# Designing a minibinder for the chaperone NapD

The target is the chaperone NapD from Desulfobulbaceae.

Target sequence: MLVASGYVEVNEESELEQVKATLEADNIEVTEAQGVKIVFLIERDRAGEVKAALDGLKDIPGVRTVYLAYYSLECSDQEKDELLA

Starting binder: MKREEIIAKAIKEAKEFLNNGKNMTIKAEITINGEEYVHEVPYKKDGDGDDEEANEEAQEEIFEIVEEAEEIIENQ

Backbone model:
């Protein structure tokens, strides 16, 4: 299981709802919003999927900046099997 | 660590990161079969920089570390 979290900065508060909707449509959880900043959480099975999701954030209309804060890779015997599949 | 605990920590770390504009590090926690490895990638500016660009460079370092860990798992 791989988890990445951080926040995005939107250009204006008026774009916040559209950016939140786009994140949720891409299976990226919005956990909190503070002004023009949106805390996101990405959970994926593969490192390449997390990278693709993070890279895609920069292309969302209304997103000014993407900041990564935290990354977790947890592999147990069960998650190892899923990762290798 | 349980999935819910990892998610709660990720949200906590992101909130602290959002509120702490001057001491920015990206934390990578890698756990393989119960062994924890913690790596912190600082992206402090020398006073000239663009915080966005520095965070992107630190992201690349994090991805390299994570990809190496994934390869180790695949080669077991």
């Amino acid at each position: 299981m791989l988890v990445a979290s951080g926040y995005v900065e939107v250009n204006e508060e008026s774009e916040l709802e559209q950016v939140k909707a786009t994140l949720e449509a891409d299976n990226i959880e919005v956990t909190e919003a503070q002004g023009v900043k949106i805390v996101f959480l990405i959970e994926r099975d593969r490192a390449g999927e997390v990278k693709a999701a993070l890279d895609g954030l920069k292309d969302i209309p209304g997103v000014r900046t993407v900041y990564l804060a935290y990354y977790s890779l947890e592999c147990s015997d069960q998650e190892k099997d899923e990762l290798l599949a | 660590m349980k999935r819910e605990e990892i998610i709660a920590k990720a949200i906590k770390e992101a909130k602290e990161f959002l509120n702490n504009g001057k001491n920015m590090t990206i934390k990578a926690e890698i756990t393989i079969n119960g062994e924890e490895y913690v790596h912190e990638v600082p992206y402090k500016k020398d006073g000239d920089g663009d915080d966005e660009e520095a965070n992107e460079e630190a992201q690349e370092e994090i991805f390299e570390i994570v990809e190496e860990a994934e390869e180790i798992i695949e080669n077991q």

All structures here are computer models, and all binding outcomes are predictions drawn from them rather than measurements.

## Variant 1: A14M, E29Y, F63M, E70K

In the starting binder, A14 sits against the target's S5 and G6, E29 hydrogen-bonds to its Y70, and F63 touches its K51, L54 and Y71. Binder E70 forms a salt bridge with target R46.

The form with all four changes is predicted to grip the target far less tightly. K70 loses the salt bridge, Y29 loses the side-chain hydrogen bond, and M63 retains only target K51. As M14 moves in, binder A10 also loses its backbone hydrogen bond to target S5. Any of these could contribute.

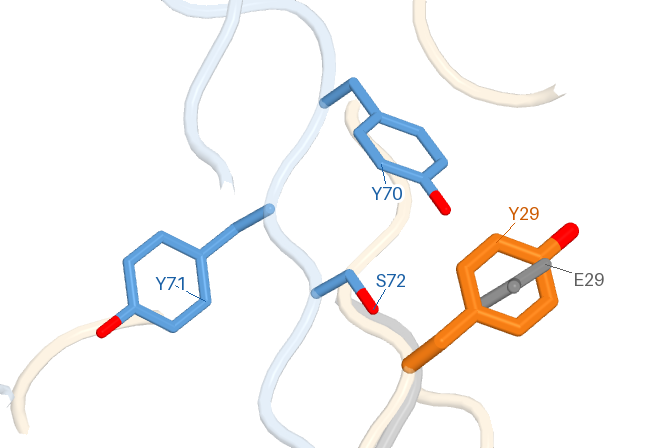
E29Y beside target Y70, Y71 and S72, with the old side chain gray, the new one orange and target residues blue. Dashes in these pictures mark polar contacts in a single prediction; a bond that most other predictions lack is treated as absent in the text.

## Variant 2: E13I, L18M

Both positions lie in the binder's first helix, where E13 rests on target Y70 and L18 on target Y7 and K37.

Swap in this pair and the model gives a stronger binder, which becomes the current lead. I13 adds target A69 and M18 adds target V39. Both may help by covering more nonpolar surface.

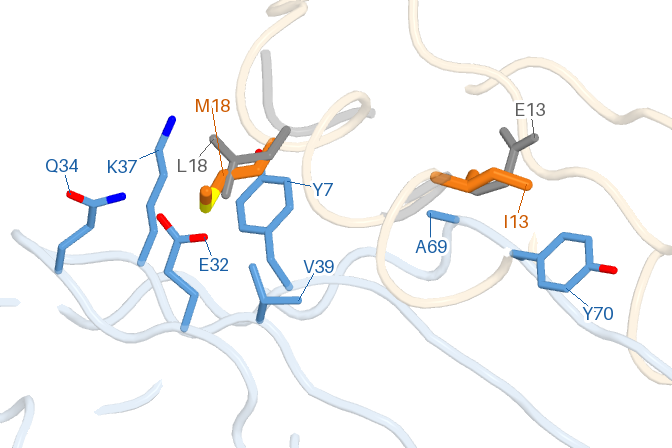
L18M and E13I near target Y7, K37, V39, A69 and Y70.

## Variant 3: K15S, I73L

Binder K15 makes a salt bridge with target E32, while I73, in the second helix, touches target C75.

With these changes, the predicted association seems to hold, and the lead stays. S15 replaces the salt bridge with a hydrogen bond, and L73 also reaches the target's own L73. The charge at 15 looks dispensable.

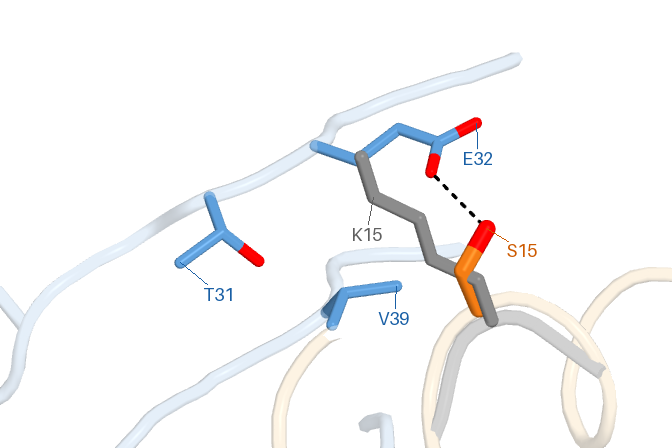
K15S with target T31, E32 and V39.

## Variant 4: F17M, E29D, P42S

Binder F17 lies against target Y7, Y67 and A69. E29, on the binder's first strand, bonds to target Y70, and P42 has no lasting target contact.

Relative to the current lead, this trio seems to favor complex formation in the model, and it is carried forward. M17 trades target Y67 for L68, D29 keeps the same bonds, and S42 stays clear of the target. Binder M24 now meets target Y7, so flexible methionine at 17 may let its neighbors settle closer.

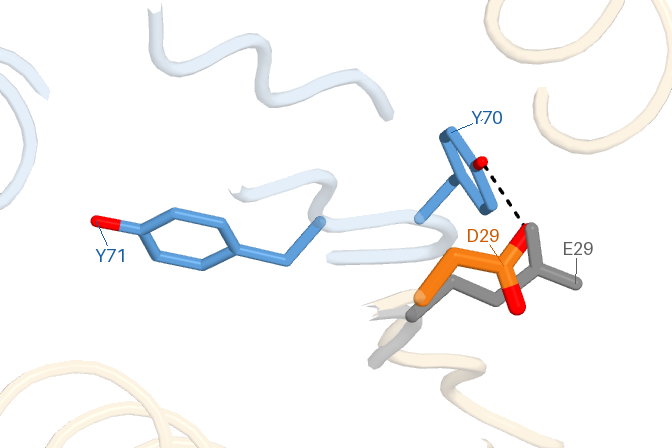
E29D next to target Y70 and Y71.

## Variant 5: R3M, A14V

Binder R3 forms a salt bridge with target E43, and A14 faces target S5 and G6.

The pair probably impairs binding, according to the prediction, and is dropped. M3 cannot make the salt bridge. V14 touches more target residues, including Y7, V39 and A69, yet the bond from binder A10 to target S5 disappears again. Extra bulk at 14 may wedge the helix away.

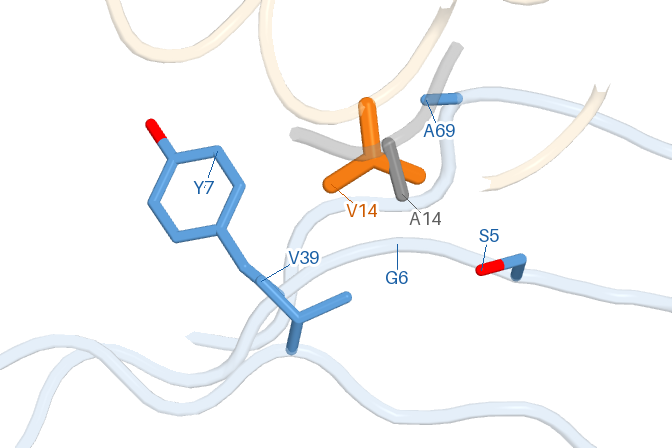
A14V among target S5, G6, Y7, V39 and A69.

## Variant 6: M1S, I26A, K27R, F63I

The backbone of binder M1 bonds to target E74, and I26 contacts target L68 and A69. Binder K27 pairs backbone to backbone with target A69 and Y71, while F63 covers target K51, L54 and Y71.

This form is expected to grip the target more tightly and takes over as the current lead. R27 preserves the pairing, but S1, A26 and I63 all give up contacts. Elsewhere, binder N33 gains a backbone bond with target C75. Smaller side chains may let the strands pair further, though no single change can be credited.

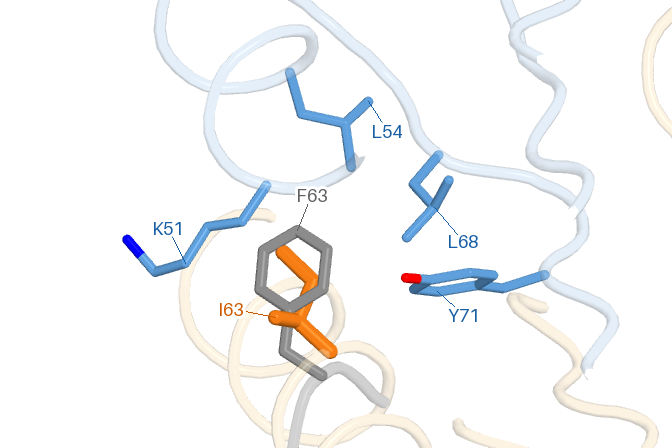
F63I with target K51, L54, L68 and Y71.

## Variant 7: K2R, A10T, I32V, E74D

Binder K2 touches target E74, A10 bonds to target S5, and I32 grazes target C75. The binder's own E74 forms a salt bridge with target R46.

Swap in these four and the binder ends up much weaker in the prediction, so they are discarded. R2 gains a salt bridge, D74 keeps one, V32 changes little, and T10 adds contacts. That does not explain the drop, although branched threonine could crowd a tight spot.

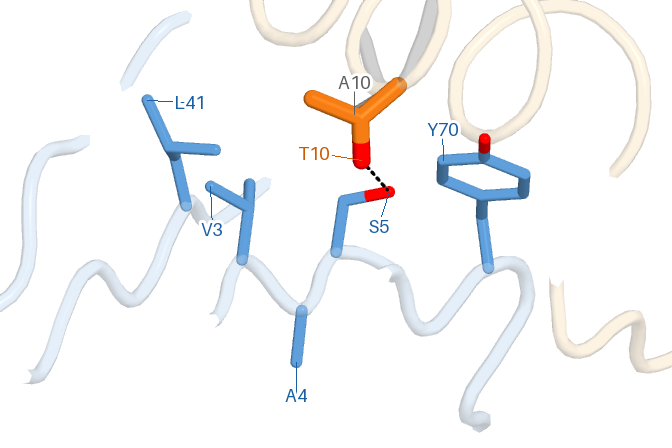
A10T near target V3, S5, L41 and Y70.

## Variant 8: A10T, I11S, M18I, E67K

Binder A10 sits by target S5 and Y70, I11 on target T31, and M18 on target Y7, K37 and V39. Binder E67 only brushes target A47 and K51.

With this set, the modeled association seems to deteriorate sharply, and the lead stands. T10 lacks the bond to target S5, S11 nearly lets go of T31, I18 misses V39, and K67 remains peripheral. A second setback involving A10T suggests that alanine fits better, without isolating it.

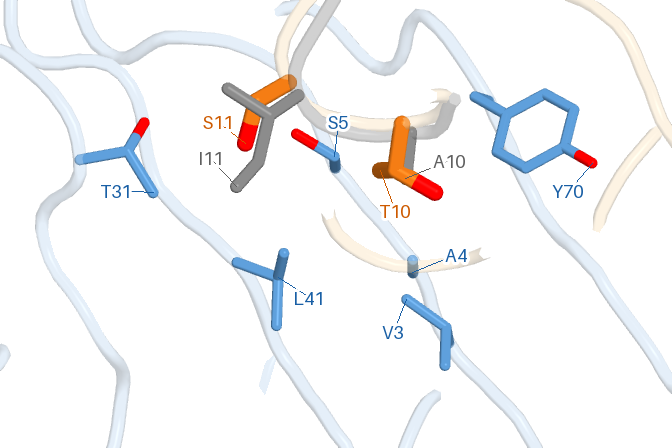
A10T and I11S with target S5, T31, L41 and Y70.

## Variant 9: A69L, E70S

In the second helix, A69 skims target L73. Its neighbor E70 binds target R46 through a salt bridge and target A47 through a hydrogen bond to the backbone.

Relative to the current lead, these changes are predicted to strongly disfavor complex formation and are not kept. L69 adds no real contact, while S70 loses both bonds. Short, neutral serine probably cannot replace glutamate's reach and charge.

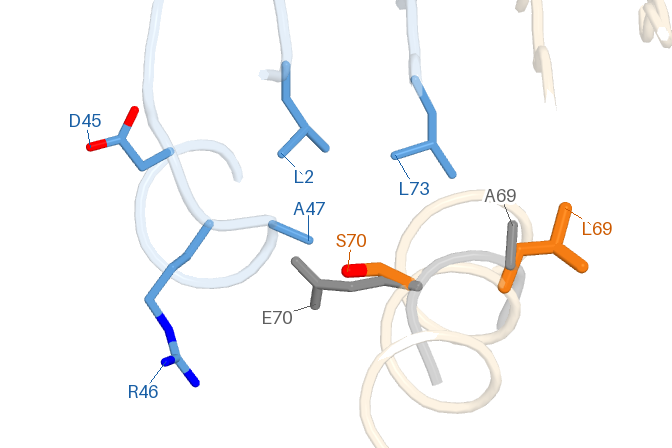
E70S and A69L near target R46, A47 and L73.

## Variant 10: K9R, K15R

Binder K9 lies on target Y70, and K15 contacts target E32 and V39.

These changes probably make no difference to predicted binding, so the lead is unchanged. R9 adds a hydrogen bond to target Y70, and R15 keeps the E32 salt bridge but leaves V39. Arginine seems to do much the same job as lysine here.

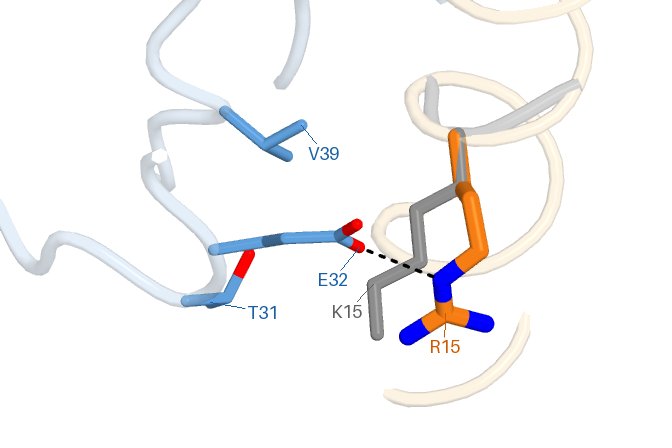
K15R beside target T31, E32 and V39.

## Variant 11: I7W, M17L, R27I, Y43M

Binder I7 touches target L41, and M17 spans target Y7, L68 and A69. Binder R27 takes part in the strand pairing, while Y43 is just within reach of target Y67.

The resulting form is predicted to grip less tightly and is set aside. W7 gains a hydrogen bond to target E43, I27 keeps the pairing, and M43 stays marginal. However, L17 loses target L68, and binder M24 leaves target Y7. Looser packing around 17 is one plausible cause.

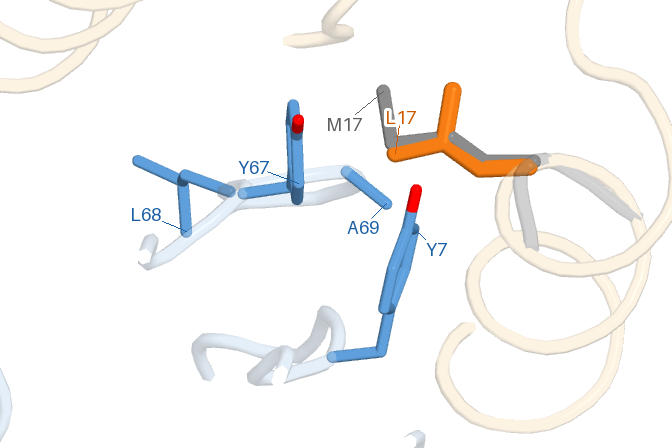
M17L among target Y7, Y67, L68 and A69.

## Variant 12: M17R, R27E, D29Q, I62V

Binder M17 rests on target Y7, L68 and A69, with R27 and D29 flanking target Y70. Binder I62 touches target L68 and Y71.

Swap these in and the computed result is a weaker binder, leaving the lead in place. E27, Q29 and V62 retain their contacts. R17 loses target L68, and binder M24 loses target Y7 and Y67, again hinting that methionine suits this largely nonpolar patch.

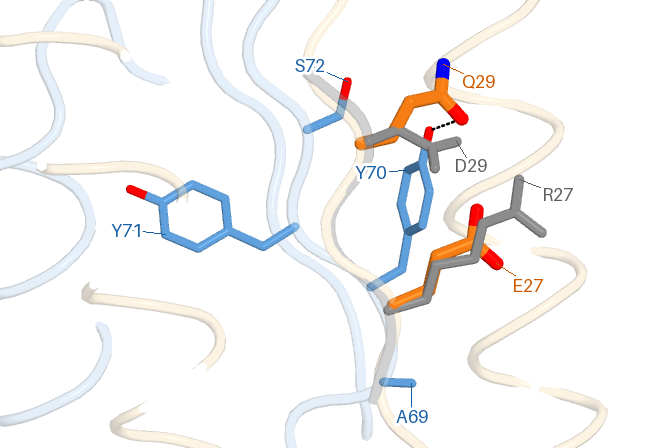
D29Q and R27E along target A69, Y70, Y71 and S72.

## Variant 13: A28E, I63L

Binder A28, on the paired strand, makes faint contact with target Y71, and I63 meets target K51 and L54.

With both changes, the predicted association falls off steeply, so neither is kept. L63 has the same partners, and E28 presses on target Y71. Forcing a larger, charged side chain against that ring may be costly, but the contacts alone do not settle it.

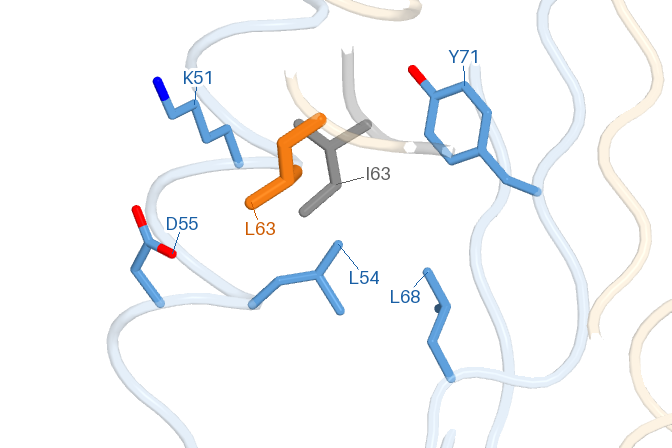
I63L near target K51, L54, L68 and Y71.

## Variant 14: D29E, Q59M, I63M, E74L

Binder D29 hydrogen-bonds to target Y70, and Q59 to target K58 and V66. Binder I63 touches target K51 and L54, while binder E74 pairs with target R46.

Relative to the current lead, this set seems to leave modeled complex formation unaffected, and it is not adopted. E29 keeps its bonds, M59 exchanges hydrogen bonds for packing, and M63 adds target Y71. L74 trades its salt bridge for target L83 and L84. Nonpolar gains may offset the polar losses.

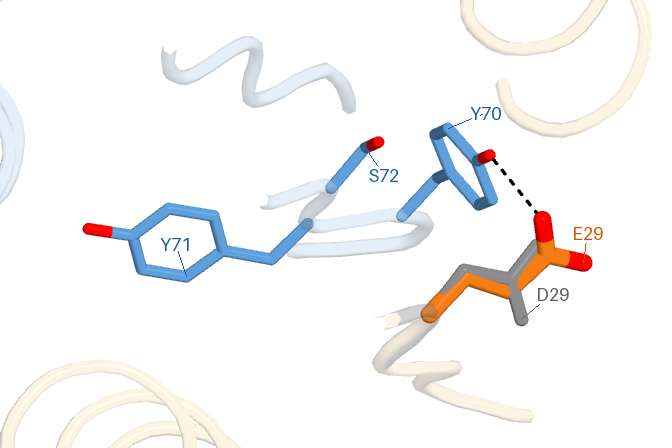
D29E with target Y70, Y71 and S72.

## Variant 15: A14K, M17L, E70M

Binder A14 nestles against target S5 and G6, M17 covers target Y7, L68 and A69, and E70 bonds to target R46 and A47.

Going by the model, the trio probably impairs binding severely, and the lead holds. K14 finds a salt bridge with target E32, but binder A10 loses its bond to target S5. L17 retains only target Y7, and M70 makes neither of glutamate's bonds. All three positions have featured in earlier setbacks, so the cost may be shared.

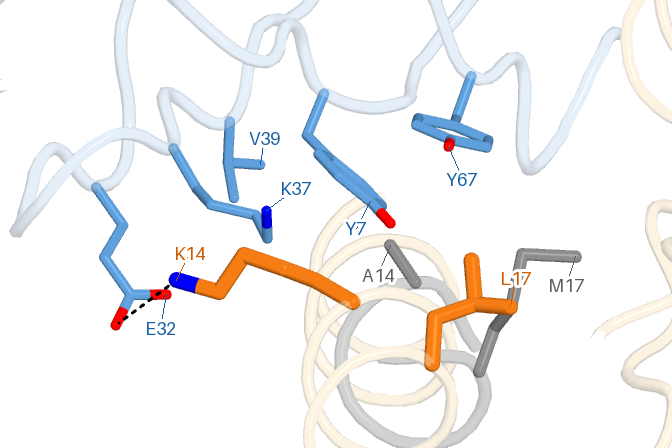
A14K and M17L near target Y7, E32 and V39, with the old binder laid onto the new pose.

## Variant 16: K9M, A14H, I62L, I73Y

Binder K9 touches target Y70, and A14 target S5 and G6. In the second helix, I62 meets target L68 and Y71, and I73 meets target L73 and C75.

This form is predicted to grip far less tightly and is dropped. M9 keeps its contact, L62 loses target Y71, and Y73 reaches target L2, D45 and A47. H14 makes hydrogen bonds of its own, but the bond from binder A10 to target S5 vanishes, as with every larger residue tried at 14. Crowding is again a likely factor.

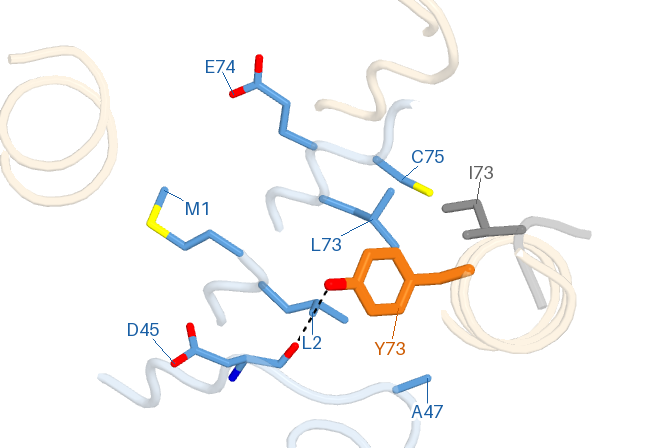
I73Y among target L2, D45, A47, L73 and C75, with the old binder laid onto the new pose.

## What NapD wants from a binder

The best design is variant 6, which carries M1S, E13I, F17M, L18M, I26A, K27R, E29D, P42S and F63I. Its predicted binding is far better than the starting binder's, and its interface is modeled with confidence.

Final binder: SKREEIIAKAIKIAKEMMNNGKNMTARADITINGEEYVHEVSYKKDGDGDDEEANEEAQEEIIEIVEEAEEIIENQ

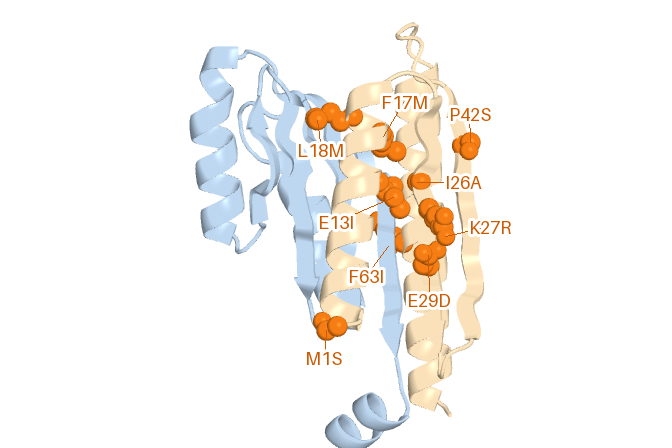
The final complex, with the target pale blue, the binder pale orange and side chains that differ from the start shown as orange spheres.

The predictions favor a binder strand, from 27 to 33, that pairs with the target's backbone at A69, Y71, L73 and C75. An acidic residue at binder 29 supplies a hydrogen bond to target Y70, and small alanines at 26 and 28 appear to fit.

In the first helix, they favor alanine at 10 and 14, close to target S5 and G6. Nonpolar I13, M17 and M18 cover the patch around target Y7, V39 and A69, while R3 pairs with target E43. In the second helix, they favor glutamate at 70 for target R46 and A47, with nonpolar residues at 62 and 63 facing target L68, Y71 and L54. Binder positions 9, 15, 59 and 74 look more forgiving.

Because changes came in groups, these preferences are inferences. The models chiefly argue against enlarging binder 10 or 14, putting glutamate at 28, and replacing M17 or E70, even when the substitute makes new contacts.